# Designing a minibinder for a Tdi1 domain protein

Our target is a T6SS immunity protein Tdi1 domain-containing protein from Sphingomonas sp.

Target sequence: MLSKAARNFLSAYKPDEAYRPFTAKDRKRLGRRIPKVMREILERDGWASYNDQTIWSCDPDDWEEAARPWLPDDAKACDVLLRSSFGDLIAWDGDRFWLVMPHDQARIGQTSDPDWLFSSTLRQDDFHFNDELPGETTAAREKCGPLKWNEMYNFAPALALGGKRSDAEIAKEDARVALSLLSQMAPIQSVDA

Starting binder: MSERERRKREVEEEARRLLERYGAENNPRFFVVIVLRRRGLPPFSGLSEEVFEALDSYRRSNR

A model of the two together, with the target as the first chain:
Amino acid sequence: MLSKAARNFLSAYKPDEAYRPFTAKDRKRLGRRIPKVMREILERDGWASYNDQTIWSCDPDDWEEAARPWLPDDAKACDVLLRSSFGDLIAWDGDRFWLVMPHDQARIGQTSDPDWLFSSTLRQDDFHFNDELPGETTAAREKCGPLKWNEMYNFAPALALGGKRSDAEIAKEDARVALSLLSQMAPIQSVDA
Amino acid sequence: MSERERRKREVEEEARRLLERYGAENNPRFFVVIVLRRRGLPPFSGLSEEVFEALDSYRRSNR
């Protein structure tokens, strides 16, 4: 029985084959750290990517160390729920969700309501998380091959160091290493007005 | 009208439509960033700051 928020999310995001089963041990360990809508999706799909690896569900315990520099210094939690093929993150800080955009050295405050996040914000036709610039994930996959759960596409040279999206070489990299390195390249700006 | 000014107006108008459609729970500047990103434009620039200000002003006037 899927909630309306979960159905709305799944109408825009088609699951690929799971990269890891979502187990009873995972359910117990994570508990209410995972919002109900996300638990419903994990129960159905397992830990999976969506839309030919455009986005990925994430075990928060795997991503906390790499993601923490991207959240405000006073964050009470760092629970990454989703990431994109290029390393964008959706993360809970204990108070609200953030969209982290590592290639823009930015984070954007979102709603604190997970049903709104999954049914509205992430589902918008214009939302780049659903498909970055048109075909960007497809082009990267054709050039560099598919990702494993712990890999992302990255730009060389880094955009923070003068690289350009249109001209940069794309490479597959360990995502958590890449996120950590990108966090150190320039100040991270909050869009929270 | 210049290309820059036309681009700015287009971004502002599209972000305003998204704010009106989806806005109650989100940071209104979130929609500006989404529109800029969709168009391949940087989220922090002179143009983006002008649009952020326009959206903040619109919200103050219409709330």

Every structure and outcome here is a computed prediction, untested by experiment.

## Candidate 1: positions 25 and 26

Together, the binder replacements E25->I and N26->T are predicted to be unfavorable for binding. In this loop, E25 only grazes the target's T111 and W116, while N26 hydrogen-bonds to its T121. The variant cannot be placed reliably. Two β-branched residues may strain the loop, but we cannot separate their effects. We keep the starting design.

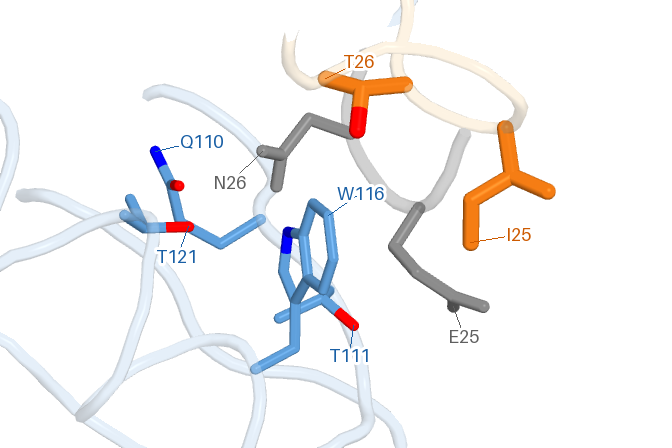
E25->I and N26->T overlaid on the earlier pose near T111, W116 and T121, with old side chains gray, new ones orange and target residues blue. Only one of the repeated predictions is pictured each time, with dashes for its possible hydrogen bonds; the text goes by what most predictions agree on, which may be fewer bonds.

## Candidate 2: positions 25 and 44

The E25->D, F44->M variant seems, in the model, to bind more strongly than the starting design. D25 makes no lasting contact. M44, also in a loop, keeps the target's Q189 and V191 but gives up A106, and the binder's N27 loses its hydrogen bond to the V191 backbone. These contacts don't explain the gain. Both replacements carry forward.

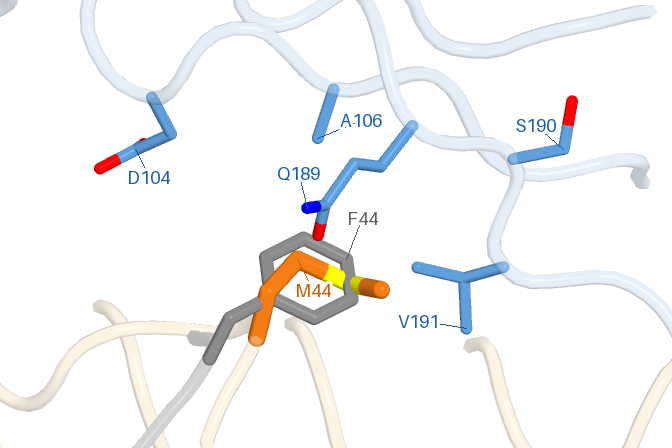
F44->M beside target residues A106, Q189 and V191.

## Candidate 3: positions 25 and 27

After D25->E and N27->E, the binder is predicted to bind more loosely. E25 reaches the target's W116, while position 27 trades a hydrogen bond to the target's G109 backbone for contact with A193. The binder's R37 gains a salt bridge to E132, but its V33 leaves I108. Either replacement could be responsible, and we keep neither.

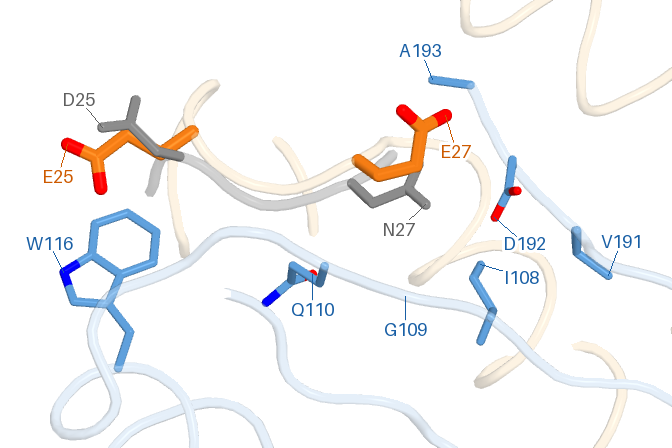
D25->E and N27->E near target residues G109, W116 and A193.

## Candidate 4: positions 18, 34 and 43

The combination of L18->F, I34->M and P43->V is computed to be favorable for binding. In the first helix, L18 has no steady partner, whereas F18 lies against the target's W116, S120 and T121. M34, in the second helix, retains F127, and V43, in the following loop, adds M101 to its contact with D104.

The pose also shifts, and the binder's N27 now makes a backbone hydrogen bond to Q110. Broader hydrophobic contact plausibly helps, though no single replacement can take the credit. All three carry forward.

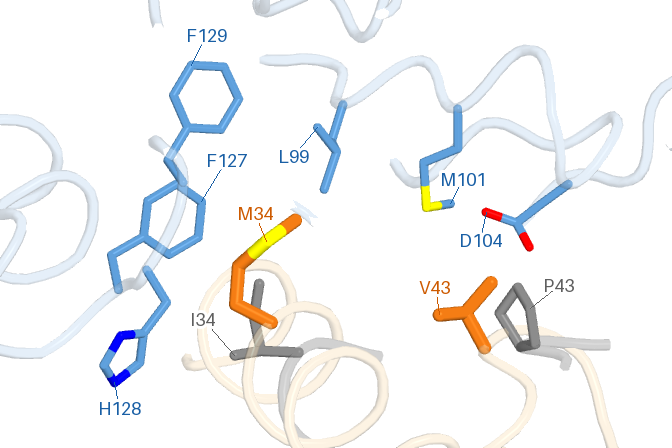
I34->M and P43->V near target residues M101, D104 and F127.

## Candidate 5: position 52

Our F52->R variant is expected to bind far less strongly than the best design so far. F52, in the third helix, only brushes the target's I108, yet with arginine no dependable pose emerges. So light a contact hardly explains this. Perhaps the ring supports the binder's own fold, or a charge sits poorly beside that greasy patch. We keep F52.

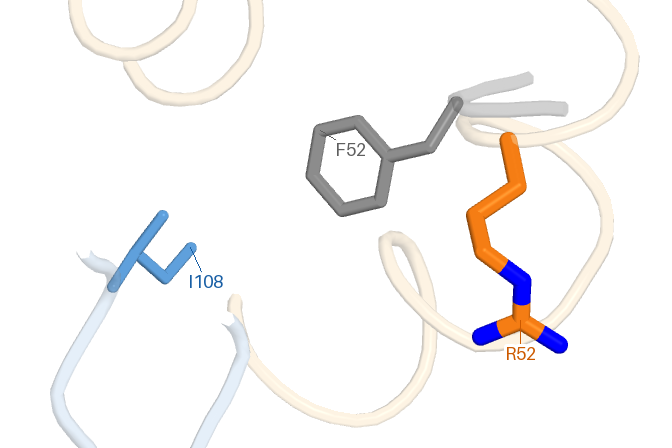
F52->R overlaid on the earlier pose beside the target's I108.

## Candidate 6: position 27

With N27->E alone, the binder is predicted to bind tighter. Glutamate preserves asparagine's contacts with the target's Q110, and it also touches T111 and hydrogen-bonds to that residue's backbone. Next door, the binder's N26 gains contact with S112 and a hydrogen bond to the D113 backbone. The longer side chain seems to help seat our loop against the target's.

Remember that this replacement was part of candidate 3, which fared worse. There it came with D25->E and an earlier pose, so context apparently matters. E27 carries forward.

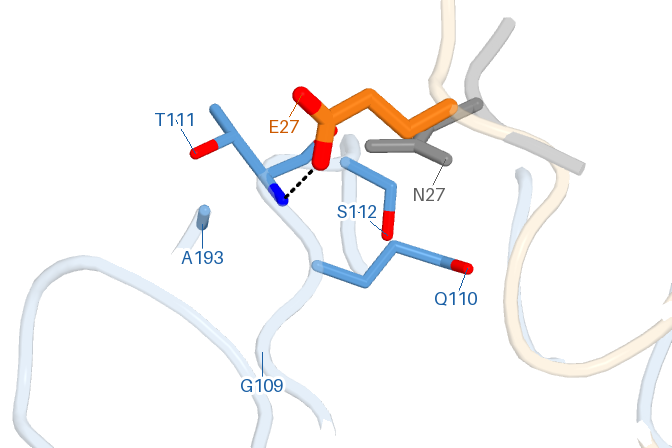
N27->E beside target residues Q110, T111 and S112.

## Candidate 7: position 27

E27->D is predicted to be strongly unfavorable for binding. Aspartate still holds the target's Q110 but loses T111. The binder's N26 lets go of S112 and D113, and its Y22 loses a backbone hydrogen bond to W116. The charge is the same and the chain is one carbon shorter, so reach is probably what counts. E27 stays.

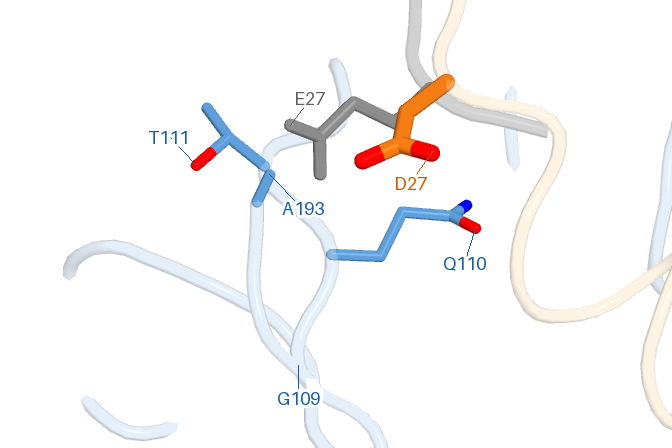
E27->D beside target residues Q110 and T111.

## Candidate 8: position 26

The N26->H variant appears, by prediction, to bind less strongly than the best design so far. Histidine keeps the target's W116 but loses S112 and the hydrogen bond to the D113 backbone, and our E27 comes away from T111. A new salt bridge from the binder's R29 to D192 evidently doesn't compensate. The ring may be too bulky where a small amide fits, so we retain N26.

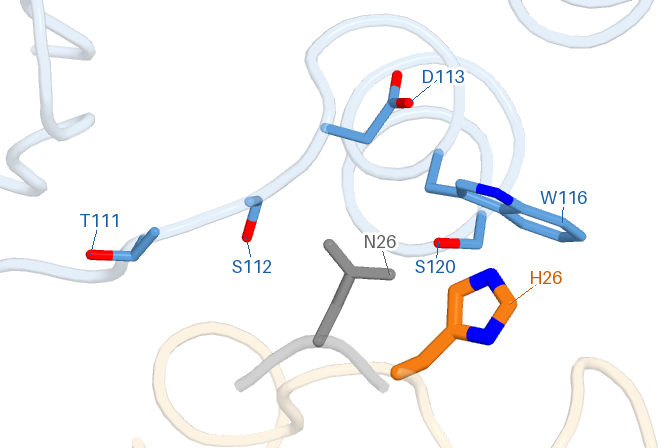
N26->H near target residues S112, D113 and W116.

## Candidate 9: positions 18, 30 and 43

After F18->I, F30->H and V43->S, the binder is expected to bind far more loosely. It no longer settles into a credible pose. Look at what F30 does from the second helix: it nestles among the target's I90, F97, W98, L99, I108, Q110 and L117. Polar histidine should suit that largely hydrophobic pocket poorly. But we also remove the ring that meets W116 and the valine that meets M101, so the cause is uncertain. Nothing carries forward.

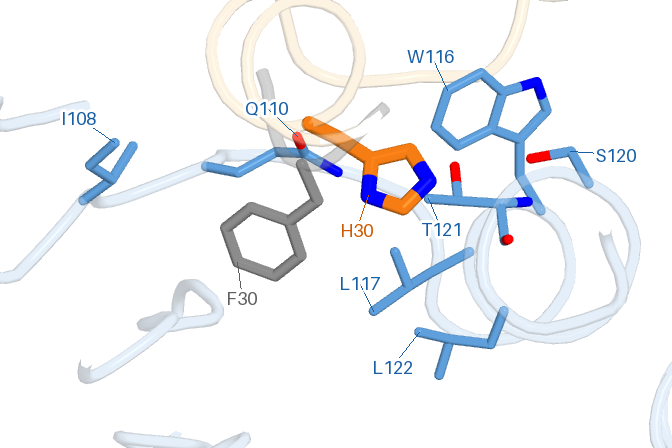
F30->H overlaid on the earlier pose among target residues I108, Q110 and L117.

## Candidate 10: positions 29 and 37

R29->F with R37->M is modelled as highly unfavorable for binding. Both arginines sit in the second helix. R29 hydrogen-bonds to the backbones of the target's G109 and D192, and R37 forms salt bridges with D88 and D104. Nonpolar side chains can offer neither interaction, which may be why the variant finds no convincing placement. We keep both arginines, without knowing which matters more.

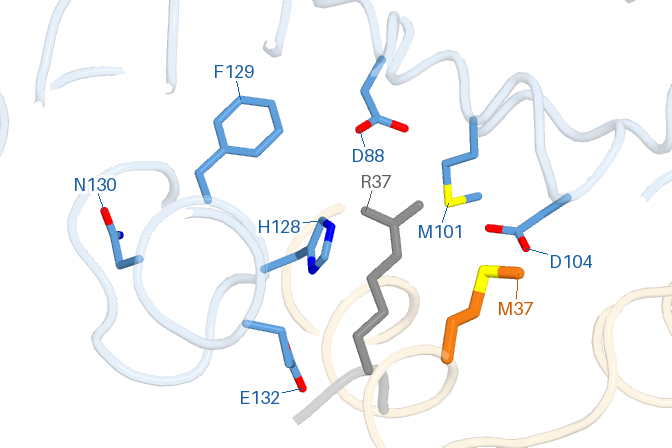
R37->M near target residues D88, M101, D104 and E132.

## Candidate 11: position 44

The M44->F variant seems, by computation, to bind much less strongly than the best design so far. Methionine now touches the target's A106, I108, Q189 and V191, and restoring phenylalanine exchanges I108 for S190. Farther away, our N26 and E27 lose their hydrogen bonds to the D113 and T111 backbones. A rigid ring may disturb the whole interface where a flexible chain adapts, which would also fit candidate 2. M44 stays.

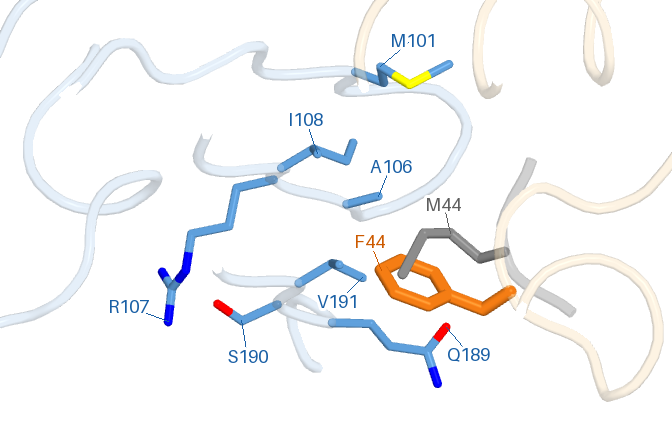
M44->F near target residues A106, I108, S190 and V191.

## Candidate 12: positions 27, 30 and 52

Once we make E27->Y, F30->R and F52->L, the binder is computed to bind much more loosely. Its position on the target becomes uncertain. We lose the glutamate that reaches the target's T111, put a charge where F30 fills the hydrophobic pocket, and shrink the side chain now touching I108 and V191. Any of these could hurt, and none is kept.

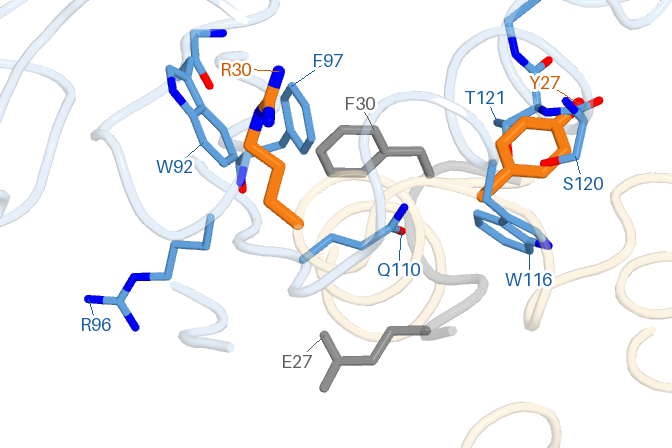
E27->Y and F30->R overlaid on the earlier pose near target residues F97, Q110 and W116.

## Candidate 13: positions 22, 27 and 30

Y22->S, E27->Q and F30->I together are expected to be very unfavorable for binding. From the first helix, Y22 rests against the target's W116 and S120 and hydrogen-bonds to Q124, a span serine probably cannot cover. Q27 keeps glutamate's length without its charge, and I30 is hydrophobic but smaller than phenylalanine. With no trustworthy pose, we cannot apportion the loss. We discard all three.

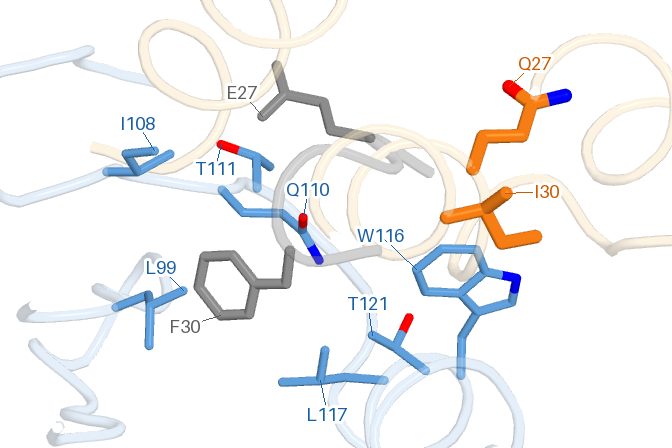
E27->Q and F30->I overlaid on the earlier pose near target residues L99, Q110 and T111.

## Candidate 14: positions 31, 44 and 52

The F31->I, M44->F, F52->I variant looks, in the model, to bind far less strongly than the best design so far. No reliable complex emerges. We remove the rings of F31, which meets the target's Q124 from the second helix, and F52, which meets I108 and V191. Since M44->F is already costly alone, we learn little about the isoleucines. Our design is unchanged.

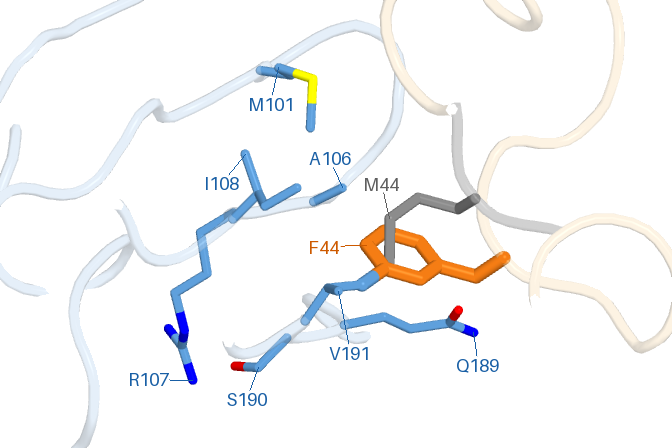
M44->F near target residues A106, I108, Q189 and V191.

## Candidate 15: position 30

After F30->N, the binder is predicted to bind far more loosely. This time position 30 changes alone, and that is enough to leave the pose unresolved. A small polar amide presumably cannot fill the space lined by the target's F97, L99, I108 and L117. We keep F30.

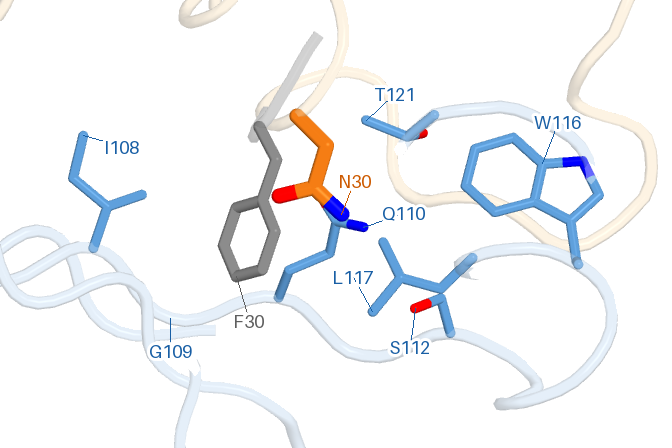
F30->N overlaid on the earlier pose among target residues I108, Q110 and L117.

## What this target wants

The best design overall is candidate 6, carrying L18->F, E25->D, N27->E, I34->M, P43->V and F44->M. It is predicted to bind far better than the starting design, and its interface is modelled with confidence.

Final binder: MSERERRKREVEEEARRFLERYGADNEPRFFVVMVLRRRGLPVMSGLSEEVFEALDSYRRSNR

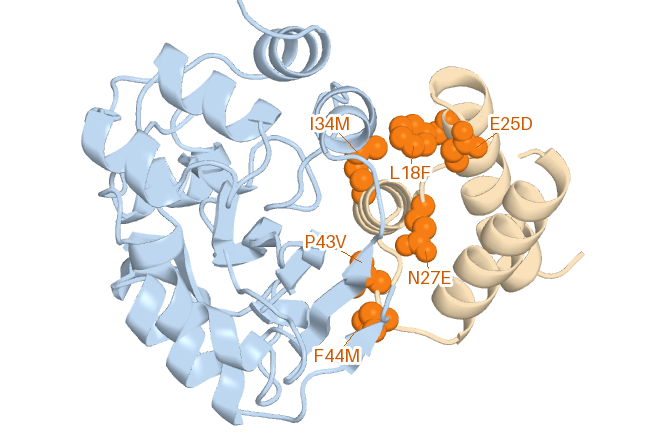
The final complex, with the target pale blue, the binder pale orange and side chains that differ from the start as orange spheres.

The predictions favor a large hydrophobic anchor at binder position 30, where phenylalanine fills the pocket around the target's F97, L99 and I108. They favor flexible methionine at 44 and phenylalanine at 52, both against the target's I108 and V191. The binder's F18 and Y22 cover W116, its M34 meets F127 and its V43 meets M101, although none of these four is tested alone.

On the polar side, the predictions favor a compact amide at binder position 26 and glutamate's reach at 27, bonding to the backbones of the target's D113 and T111. They also support keeping the pair R29 and R37, the first for the target's backbone and the second for its acidic D88 and D104.

What should we avoid? The single replacements argue against a small polar residue at 30, arginine at 52, phenylalanine at 44, aspartate at 27 and histidine at 26. The last three all break the hydrogen bonds from our loop to the target's T111 and D113, so the predictions favor protecting that loop, even when we change something far from it.